Client: The site on my target, a DUF1905 domain-containing protein, mixes aromatic rings and prolines with small hydroxyl groups and a few charges. How does a nanobody cover the greasy parts without stranding the polar ones?

Target: MDLEFSGEIVWWRGPAPYHFVRVPDGESAQIEAVKHLVTYGWGVIPVTAVVGDTEFTTSLFPKDGAFLVPLKDGVRQAESLELGEVVSIRLILDV

Starting nanobody: QVQLVESGGGLVQAGGSLRLSCAASGSISNLNIQGWYRQAPGKQRELVATITSEGFTLYADSVKGRFTISRDNAKNTVYLQMNSLKPEDTAVYYCRHLLYRGGRFVDYWGQGTQVTVSS

Predicted complex (target, then binder):
């Protein structure tokens, strides 16, 4: 499964303080429909993500019926991303 | 190759504590997810706790508030602190690591360590 969307970079204290992009409701519903195939029993969803020219791996974190994409420090530095900026993300889930 | 070795299991009375360790040998670059699973006799293996590369944690409802997953990256070791143990926690505990290698996610499992909680 290959999804592409844009979202605002937000900071959330959550279980750990981190920068995220929320997966929009439409794309979250698509992920939810195949969640049992892509969690591999972890409770989170391992993904490959692409932002600008940077490819990285992370895990989607479930929150409030949607998913969050964590943005690692190295990714944010490489792409010069700042809090509140709208960024385009491509997600690759191994279905 | 990555090898995972669990330790710290044993026999403990109900209400007691144990700390499990999972030491990784070999290259663990591109680590994505680490976690603990358990399997009691006659039951399916179940997730106990998950920790992501970013430090986010998830727990099974049955252990939430009693167990804590943590890691020490300098030692390539993941821990499970188990407090307020119950007979229902009796199982073989396995550590699992998910790495990203060669363009795909690759699972590694430990051999398991027995935890027995007596009433």
């Amino acid at each position: 499964m290959d999804l592409e969307f844009s979202g605002e970079i937000v900071w959330w204290r959550g279980p750990a303080p981190y920068h995220f992009v929320r997966v929009p409701d439409g794309e979250s519903a698509q992920i939810e429909a195949v969640k049992h195939l892509v969690t591999y029993g972890w409770g989170v969803i391992p993904v490959t993500a692409v932002v600008g020219d940077t490819e990285f791996t992370t895990s989607l974190f479930p929150k409030d019926g949607a998913f969050l994409v964590p943005l690692k420090d190295g990714v944010r530095q490489a792409e010069s991303l700042e809090l509140g900026e709208v960024v385009s993300i491509r997600l690759i889930l191994d279905v | 190759q990555v090898q995972l070795v669990e330790s710290g299991g044993g026999l403990v009375q109900a209400g007691g504590s144990l700390r499990l360790s999972c030491a990784a040998s070999g290259s663990i670059s591109n680590l994505n997810i680490q976690g603990w699973y358990r399997q009691a006799p006659g039951k399916q293996r179940e997730l106990v706790a998950t920790i992501t590369s970013e430090g986010f944690t998830l727990y099974a409802d049955s252990v939430k508030g009693r167990f804590t997953i943590s890691r020490d990256n300098a030692k390539n070791t993941v821990y499970l602190q188990m407090n307020s143990l119950k007979p229902e926690d009796t199982a073989v505990y396995y550590c699992r690591h998910l790495l990203y290698r060669g363009g795909r996610f690759v699972d590694y499992w430990g051999q398991g360590t027995q935890v027995t909680v007596s009433s």

Consultant: We can compare candidates with the template, the best design so far. Every structure and outcome here is a computed prediction, not a laboratory measurement. Swaps are always in the binder, and numbering runs sequentially along each chain, with no antibody scheme.

Client: What does F56P do?

Consultant: Computed binding drops sharply. The binder's Phe56, in CDR2, rests against target Ala16, Tyr18, Phe20, Phe61 and Pro70. Proline offers less surface and constrains the backbone, which may be why no reliable complex emerges.

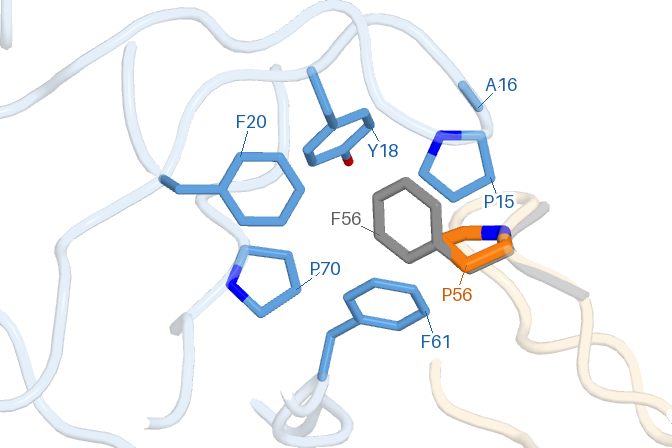
F56P overlaid on the template's pose near target Tyr18, Phe20 and Phe61, with the old side chain gray, the new orange and target residues blue. These views use one predicted model apiece and draw its polar contacts as dashes; the text goes by what most predictions agree on, which may be fewer bonds.

Client: And F56I?

Consultant: It is predicted to bind far worse, with no dependable placement. Isoleucine is hydrophobic too, but branches next to the backbone, so shape probably matters in this patch.

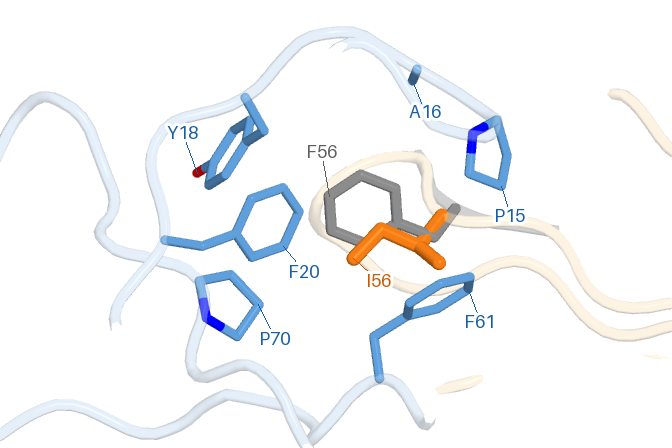
F56I beside target Tyr18, Phe20 and Phe61.

Client: What about N32R/Y100I?

Consultant: The calculation strongly disfavors it. In the template, CDR1's Asn32 hydrogen-bonds to target Ser59 and the Thr58 backbone, while CDR3's Tyr100 touches target Thr57. The new arrangement is too uncertain to blame either swap.

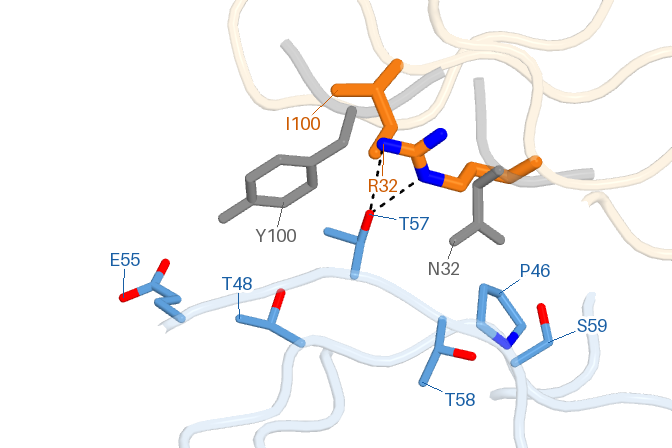
N32R/Y100I with target Thr57, Thr58 and Ser59.

Client: N32D/I33W?

Consultant: Predicted affinity holds about level. Asp32 bonds to target Thr57 instead. Ile33 lies against target Trp42, Val44 and Pro46, whereas the bulkier Trp33 meets Tyr40, Pro46 and Ser59. It looks like an even trade.

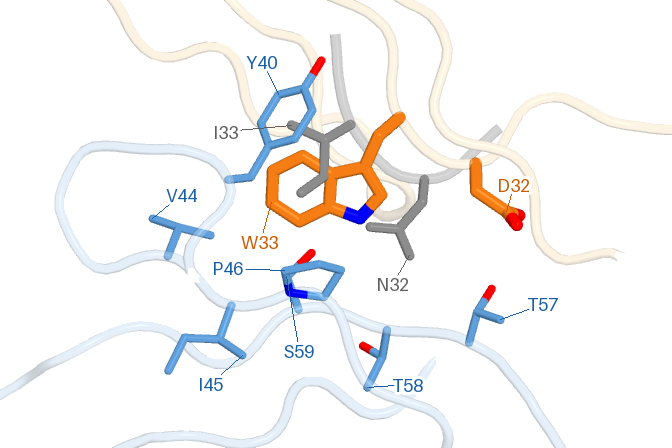
N32D/I33W near target Tyr40, Pro46, Thr57 and Ser59.

Client: How does E54M/F56L fare?

Consultant: It comes out far behind in the prediction, without a trustworthy pose. The binder's Glu54 lies along target Tyr18, Pro70 and Lys72 and hydrogen-bonds to Thr58. Methionine is a poor substitute for that bond, but position 56 also shrinks, so the cause is unresolved.

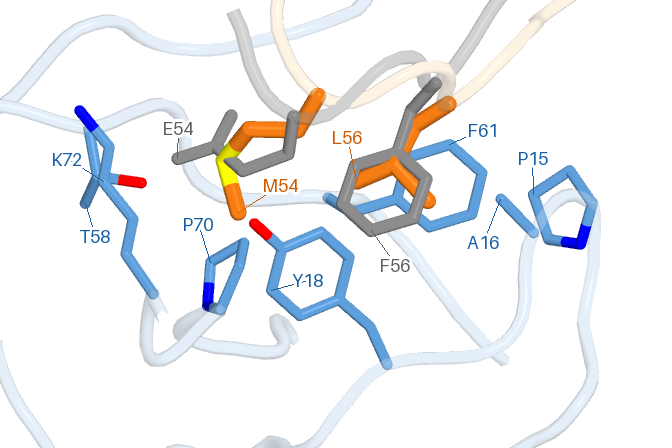
E54M/F56L with target Tyr18, Thr58, Phe61 and Lys72.

Client: N32Y/I33L?

Consultant: Computed binding goes down. Tyr32 keeps the bonds to target Thr58 and Ser59 and adds one to the Val47 backbone, but Leu33 loses target Pro46, and binder Tyr37 leaves target Trp42. Extra hydrogen bonds may not repay that lost packing.

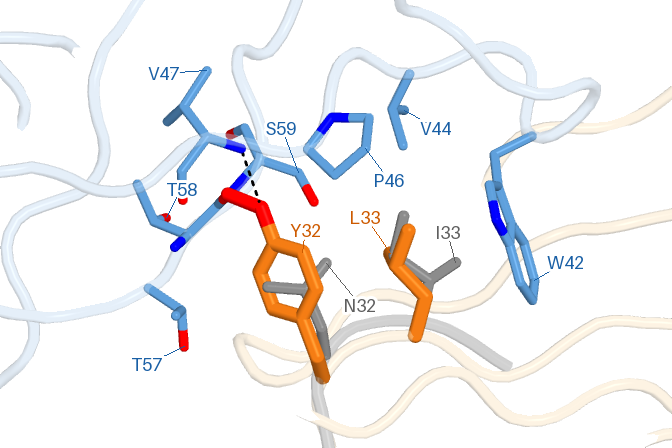
N32Y/I33L near target Pro46, Val47, Thr58 and Ser59.

Client: What happens with N32I/Q34M/F56P?

Consultant: Predicted affinity falls steeply, and the docking is uncertain. Ile32 has no polar side chain for target Ser59, and the original Gln34 only grazes target Trp42. F56P alone already causes such a fall, so we learn little about the others.

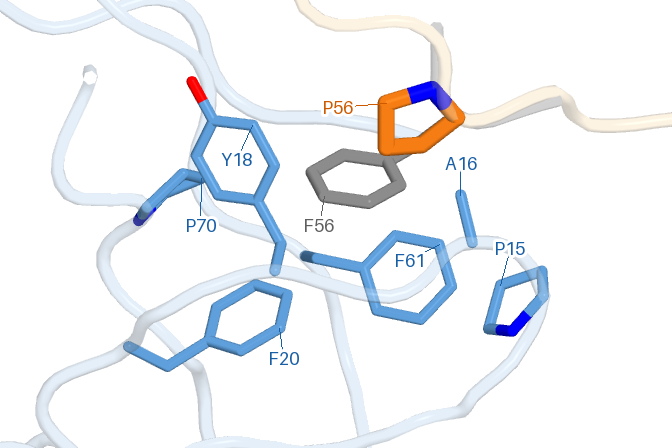
F56P overlaid on the template's pose by target Tyr18, Phe20 and Phe61.

Client: And L98K?

Consultant: It is heavily disfavored by the calculation, which finds no convincing complex. CDR3's Leu98 sits against target Trp42 and Pro46, and burying lysine's charge there is probably costly.

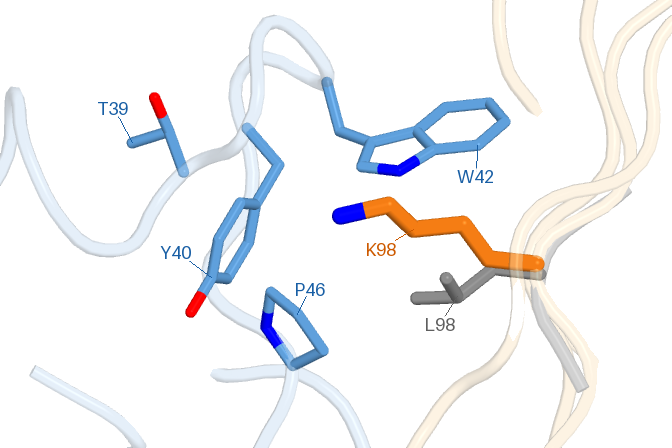
L98K overlaid on the template's pose near target Trp42 and Pro46.

Client: I33L/Q34G/Y100L?

Consultant: Computed binding is essentially unchanged. Both leucines keep their predecessors' partners, and position 34 stays marginal. Binder Ser53 gains a hydrogen bond to target Lys72, while binder Thr50 loses one to the Trp42 backbone.

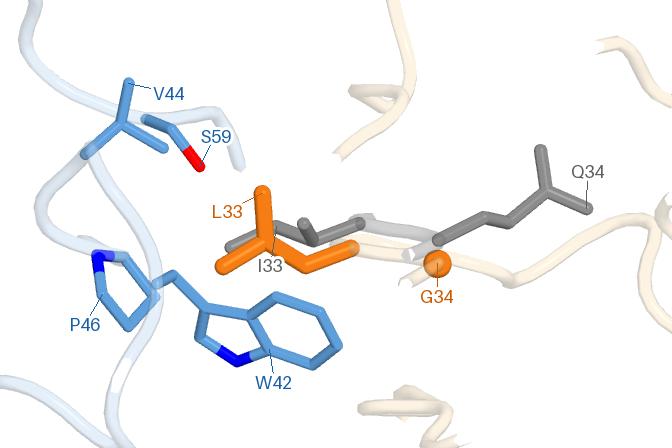
I33L/Q34G with target Trp42, Val44 and Pro46.

Client: What about G35S/F56Y?

Consultant: That is predicted to bind much worse, with no credible placement. CDR1's Gly35 hardly reaches target Trp42. Tyrosine's hydroxyl may fit badly in the hydrophobic patch around binder position 56, though the serine could contribute.

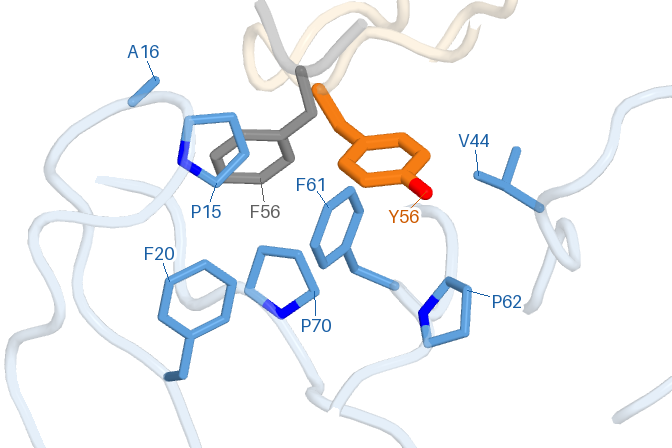
F56Y overlaid on the template's pose near target Phe20, Phe61 and Pro70.

Client: T50R/E54Q/L98R?

Consultant: It lands far behind in the prediction, its position unresolved. Arginines replace two binder residues that contact target Trp42, and Gln54 removes a negative charge near target Lys72. Any of these could hurt.

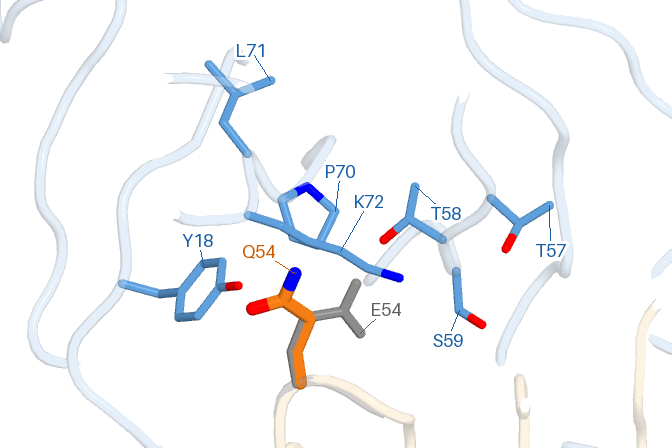
E54Q overlaid on the template's pose near target Tyr18, Thr58 and Lys72.

Client: N32H/Q34F/L98M?

Consultant: Predicted affinity falls. His32 preserves the bonds to target Thr58 and Ser59, Phe34 stays peripheral, and Met98 adds target Tyr40 to the leucine's contacts. Binder Ile33 loses target Val44, but the contacts give no clear explanation.

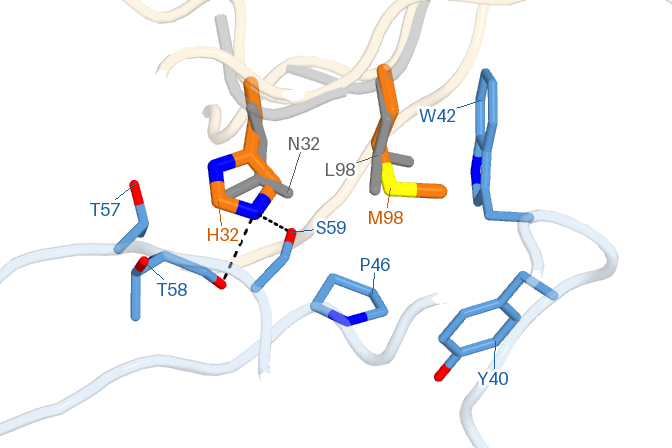
N32H/L98M with target Tyr40, Trp42, Thr58 and Ser59.

Client: And Y100L/G102R?

Consultant: The calculation disfavors it. Leu100 still touches target Thr57, and position 102 has no lasting partner before or after. Binder Phe105 slips off that threonine, perhaps because CDR3 rearranges.

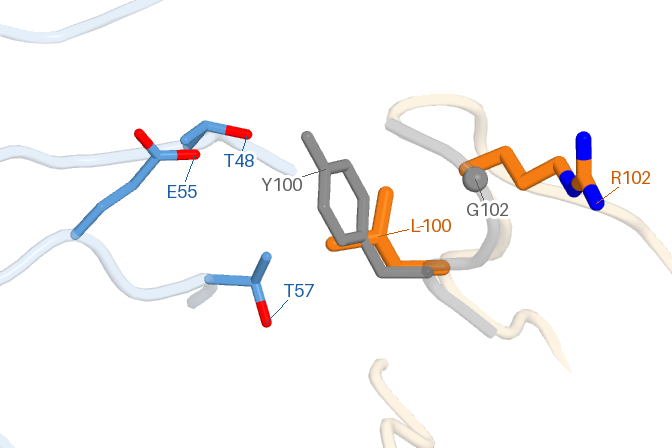
Y100L/G102R near target Thr48, Glu55 and Thr57.

Client: F56W/R96G?

Consultant: It comes out roughly even in the prediction. Trp56 trades target Phe20 for Leu68 and bonds to the Ala16 backbone. Gly96 gives up the arginine's bond to the target's Tyr40 backbone, while binder Phe105 and Trp109 reach target Tyr40 and Trp42 respectively. Gains may be masking losses.

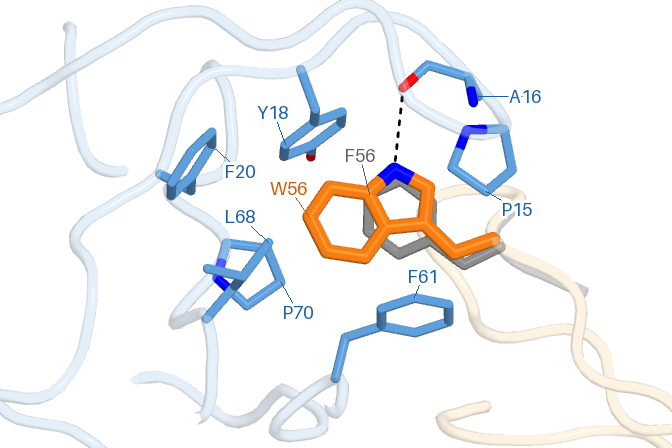
F56W with target Ala16, Tyr18, Phe61 and Leu68.

Client: What does T50I do?

Consultant: Predicted affinity hardly moves. CDR2 exchanges a hydrogen bond to the target's Trp42 backbone for hydrophobic contact with Trp42 and Val44, and neighboring binder residues shed some packing. The starting design stays the template.

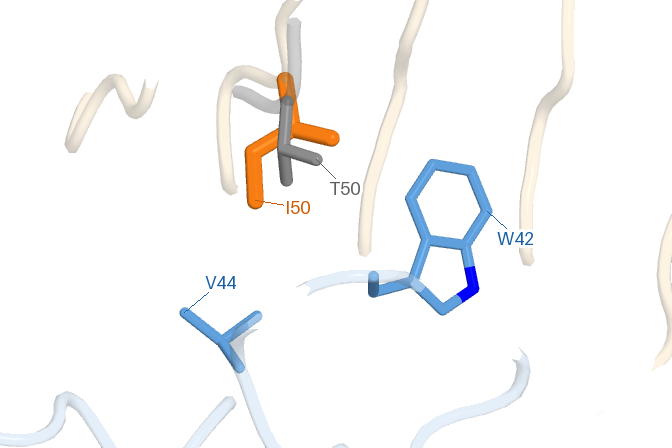
T50I beside target Trp42 and Val44.

Client: G35D/S53E?

Consultant: Computed binding goes up greatly, making this the new template. Where CDR2's Ser53 only brushes target Lys72, the longer, negatively charged Glu53 forms a salt bridge. Asp35 has no stable partner, though binder Tyr37 shifts from target Trp42 to Tyr40. The bridge is a plausible cause, but neither swap is tested alone.

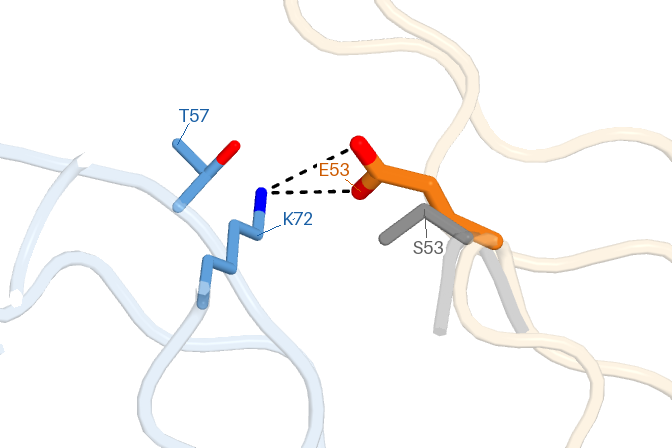
S53E with target Thr57 and Lys72.

Client: From there, N32M/T50I/F56L?

Consultant: It comes out ahead in the prediction, and all three swaps carry forward. Met32 replaces hydrogen bonds with packing against target Pro46, Thr57 and Thr58. Thr50 only skims target Val44 in this background, whereas Ile50 covers Tyr40, Gly41, Trp42 and Val44. Leu56 retains target Ala16, Phe20 and Phe61, and binder Asp35 now bonds to target Tyr40. T50I was neutral before and F56L belonged to a losing pair, so context seems to matter.

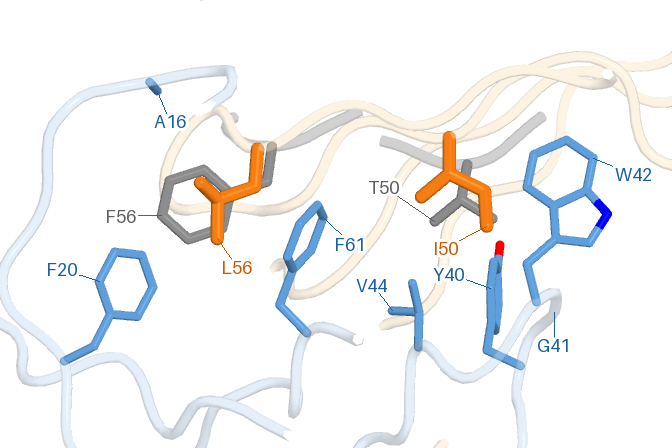
F56L/T50I near target Phe20, Trp42, Val44 and Phe61.

Client: And D35N?

Consultant: Predicted affinity rises, and this becomes the template. Asn35 bonds to the backbone of target Tyr40, where Asp35 engaged the side chain. Binder Ile33 regains target Val44, and binder Asp107 meets target Tyr40. A neutral amide can donate hydrogen bonds and is probably easier to bury than a carboxylate.

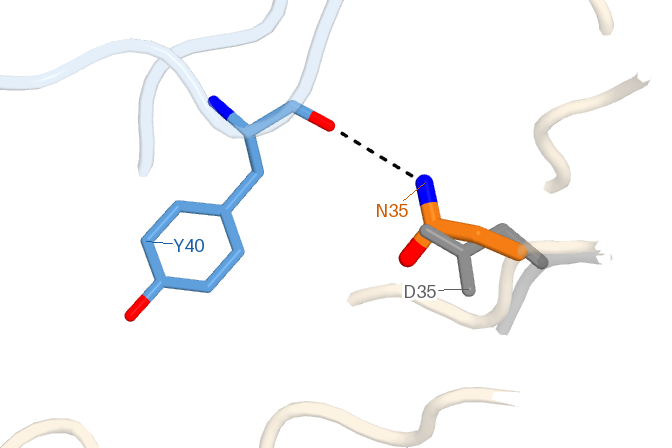
D35N beside target Tyr40.

Client: What about I50T/L56P?

Consultant: Computed binding goes down a long way. The binder shifts, and neither new residue keeps a lasting contact, giving up target Gly41, Trp42 and Val44 on one side and Ala16, Phe20 and Phe61 on the other. Loosening both hydrophobic anchors likely explains it.

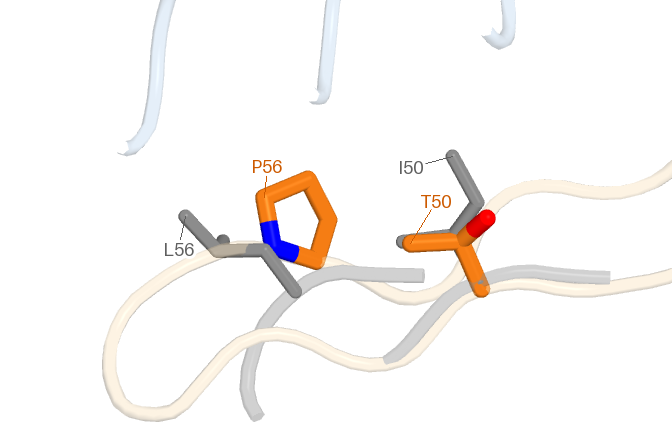
I50T/L56P with the old binder overlaid on the new pose and no target residue near enough to draw.

Client: So which design is best overall?

Consultant: The one carrying N32M/G35N/T50I/S53E/F56L. It is predicted to bind far better than the start, with a confidently modelled interface.

Its sequence: QVQLVESGGGLVQAGGSLRLSCAASGSISNLMIQNWYRQAPGKQRELVAIITEEGLTLYADSVKGRFTISRDNAKNTVYLQMNSLKPEDTAVYYCRHLLYRGGRFVDYWGQGTQVTVSS

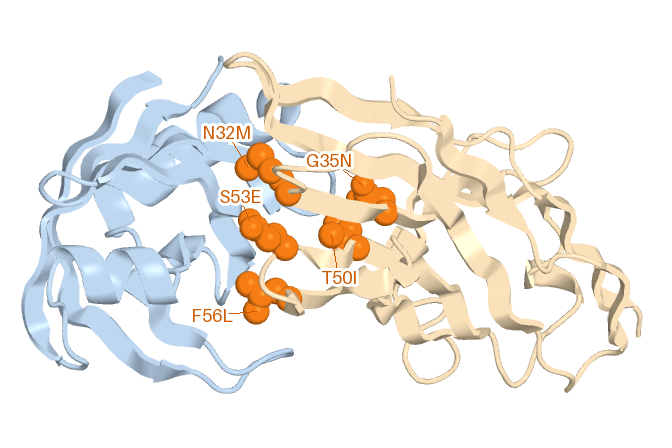
The final complex, with the target pale blue, the binder pale orange and side chains differing from the start as orange spheres.

Client: What does this target want from a binder?

Consultant: The predictions favor hydrophobic cover with a few well-placed polar groups. Binder Leu56 and Leu58 meet the patch around target Phe61, while Ile33, Ile50 and Leu98 cover the stretch from target Tyr40 to Pro46, and Met32 lies beside Thr57 and Thr58. On the polar side, they favor binder Glu53 facing target Lys72, Glu54 bonding to Thr58, and a neutral Asn35 at the Tyr40 backbone.

At binder position 56, phenylalanine, leucine and tryptophan can each fit in a suitable background, but the predictions argue against proline or isoleucine. They also disfavor lysine at 98. Replacing Glu54, or putting tyrosine at 56 or arginine at 32, 50 or 98, looks risky too, though that evidence comes only from combined swaps.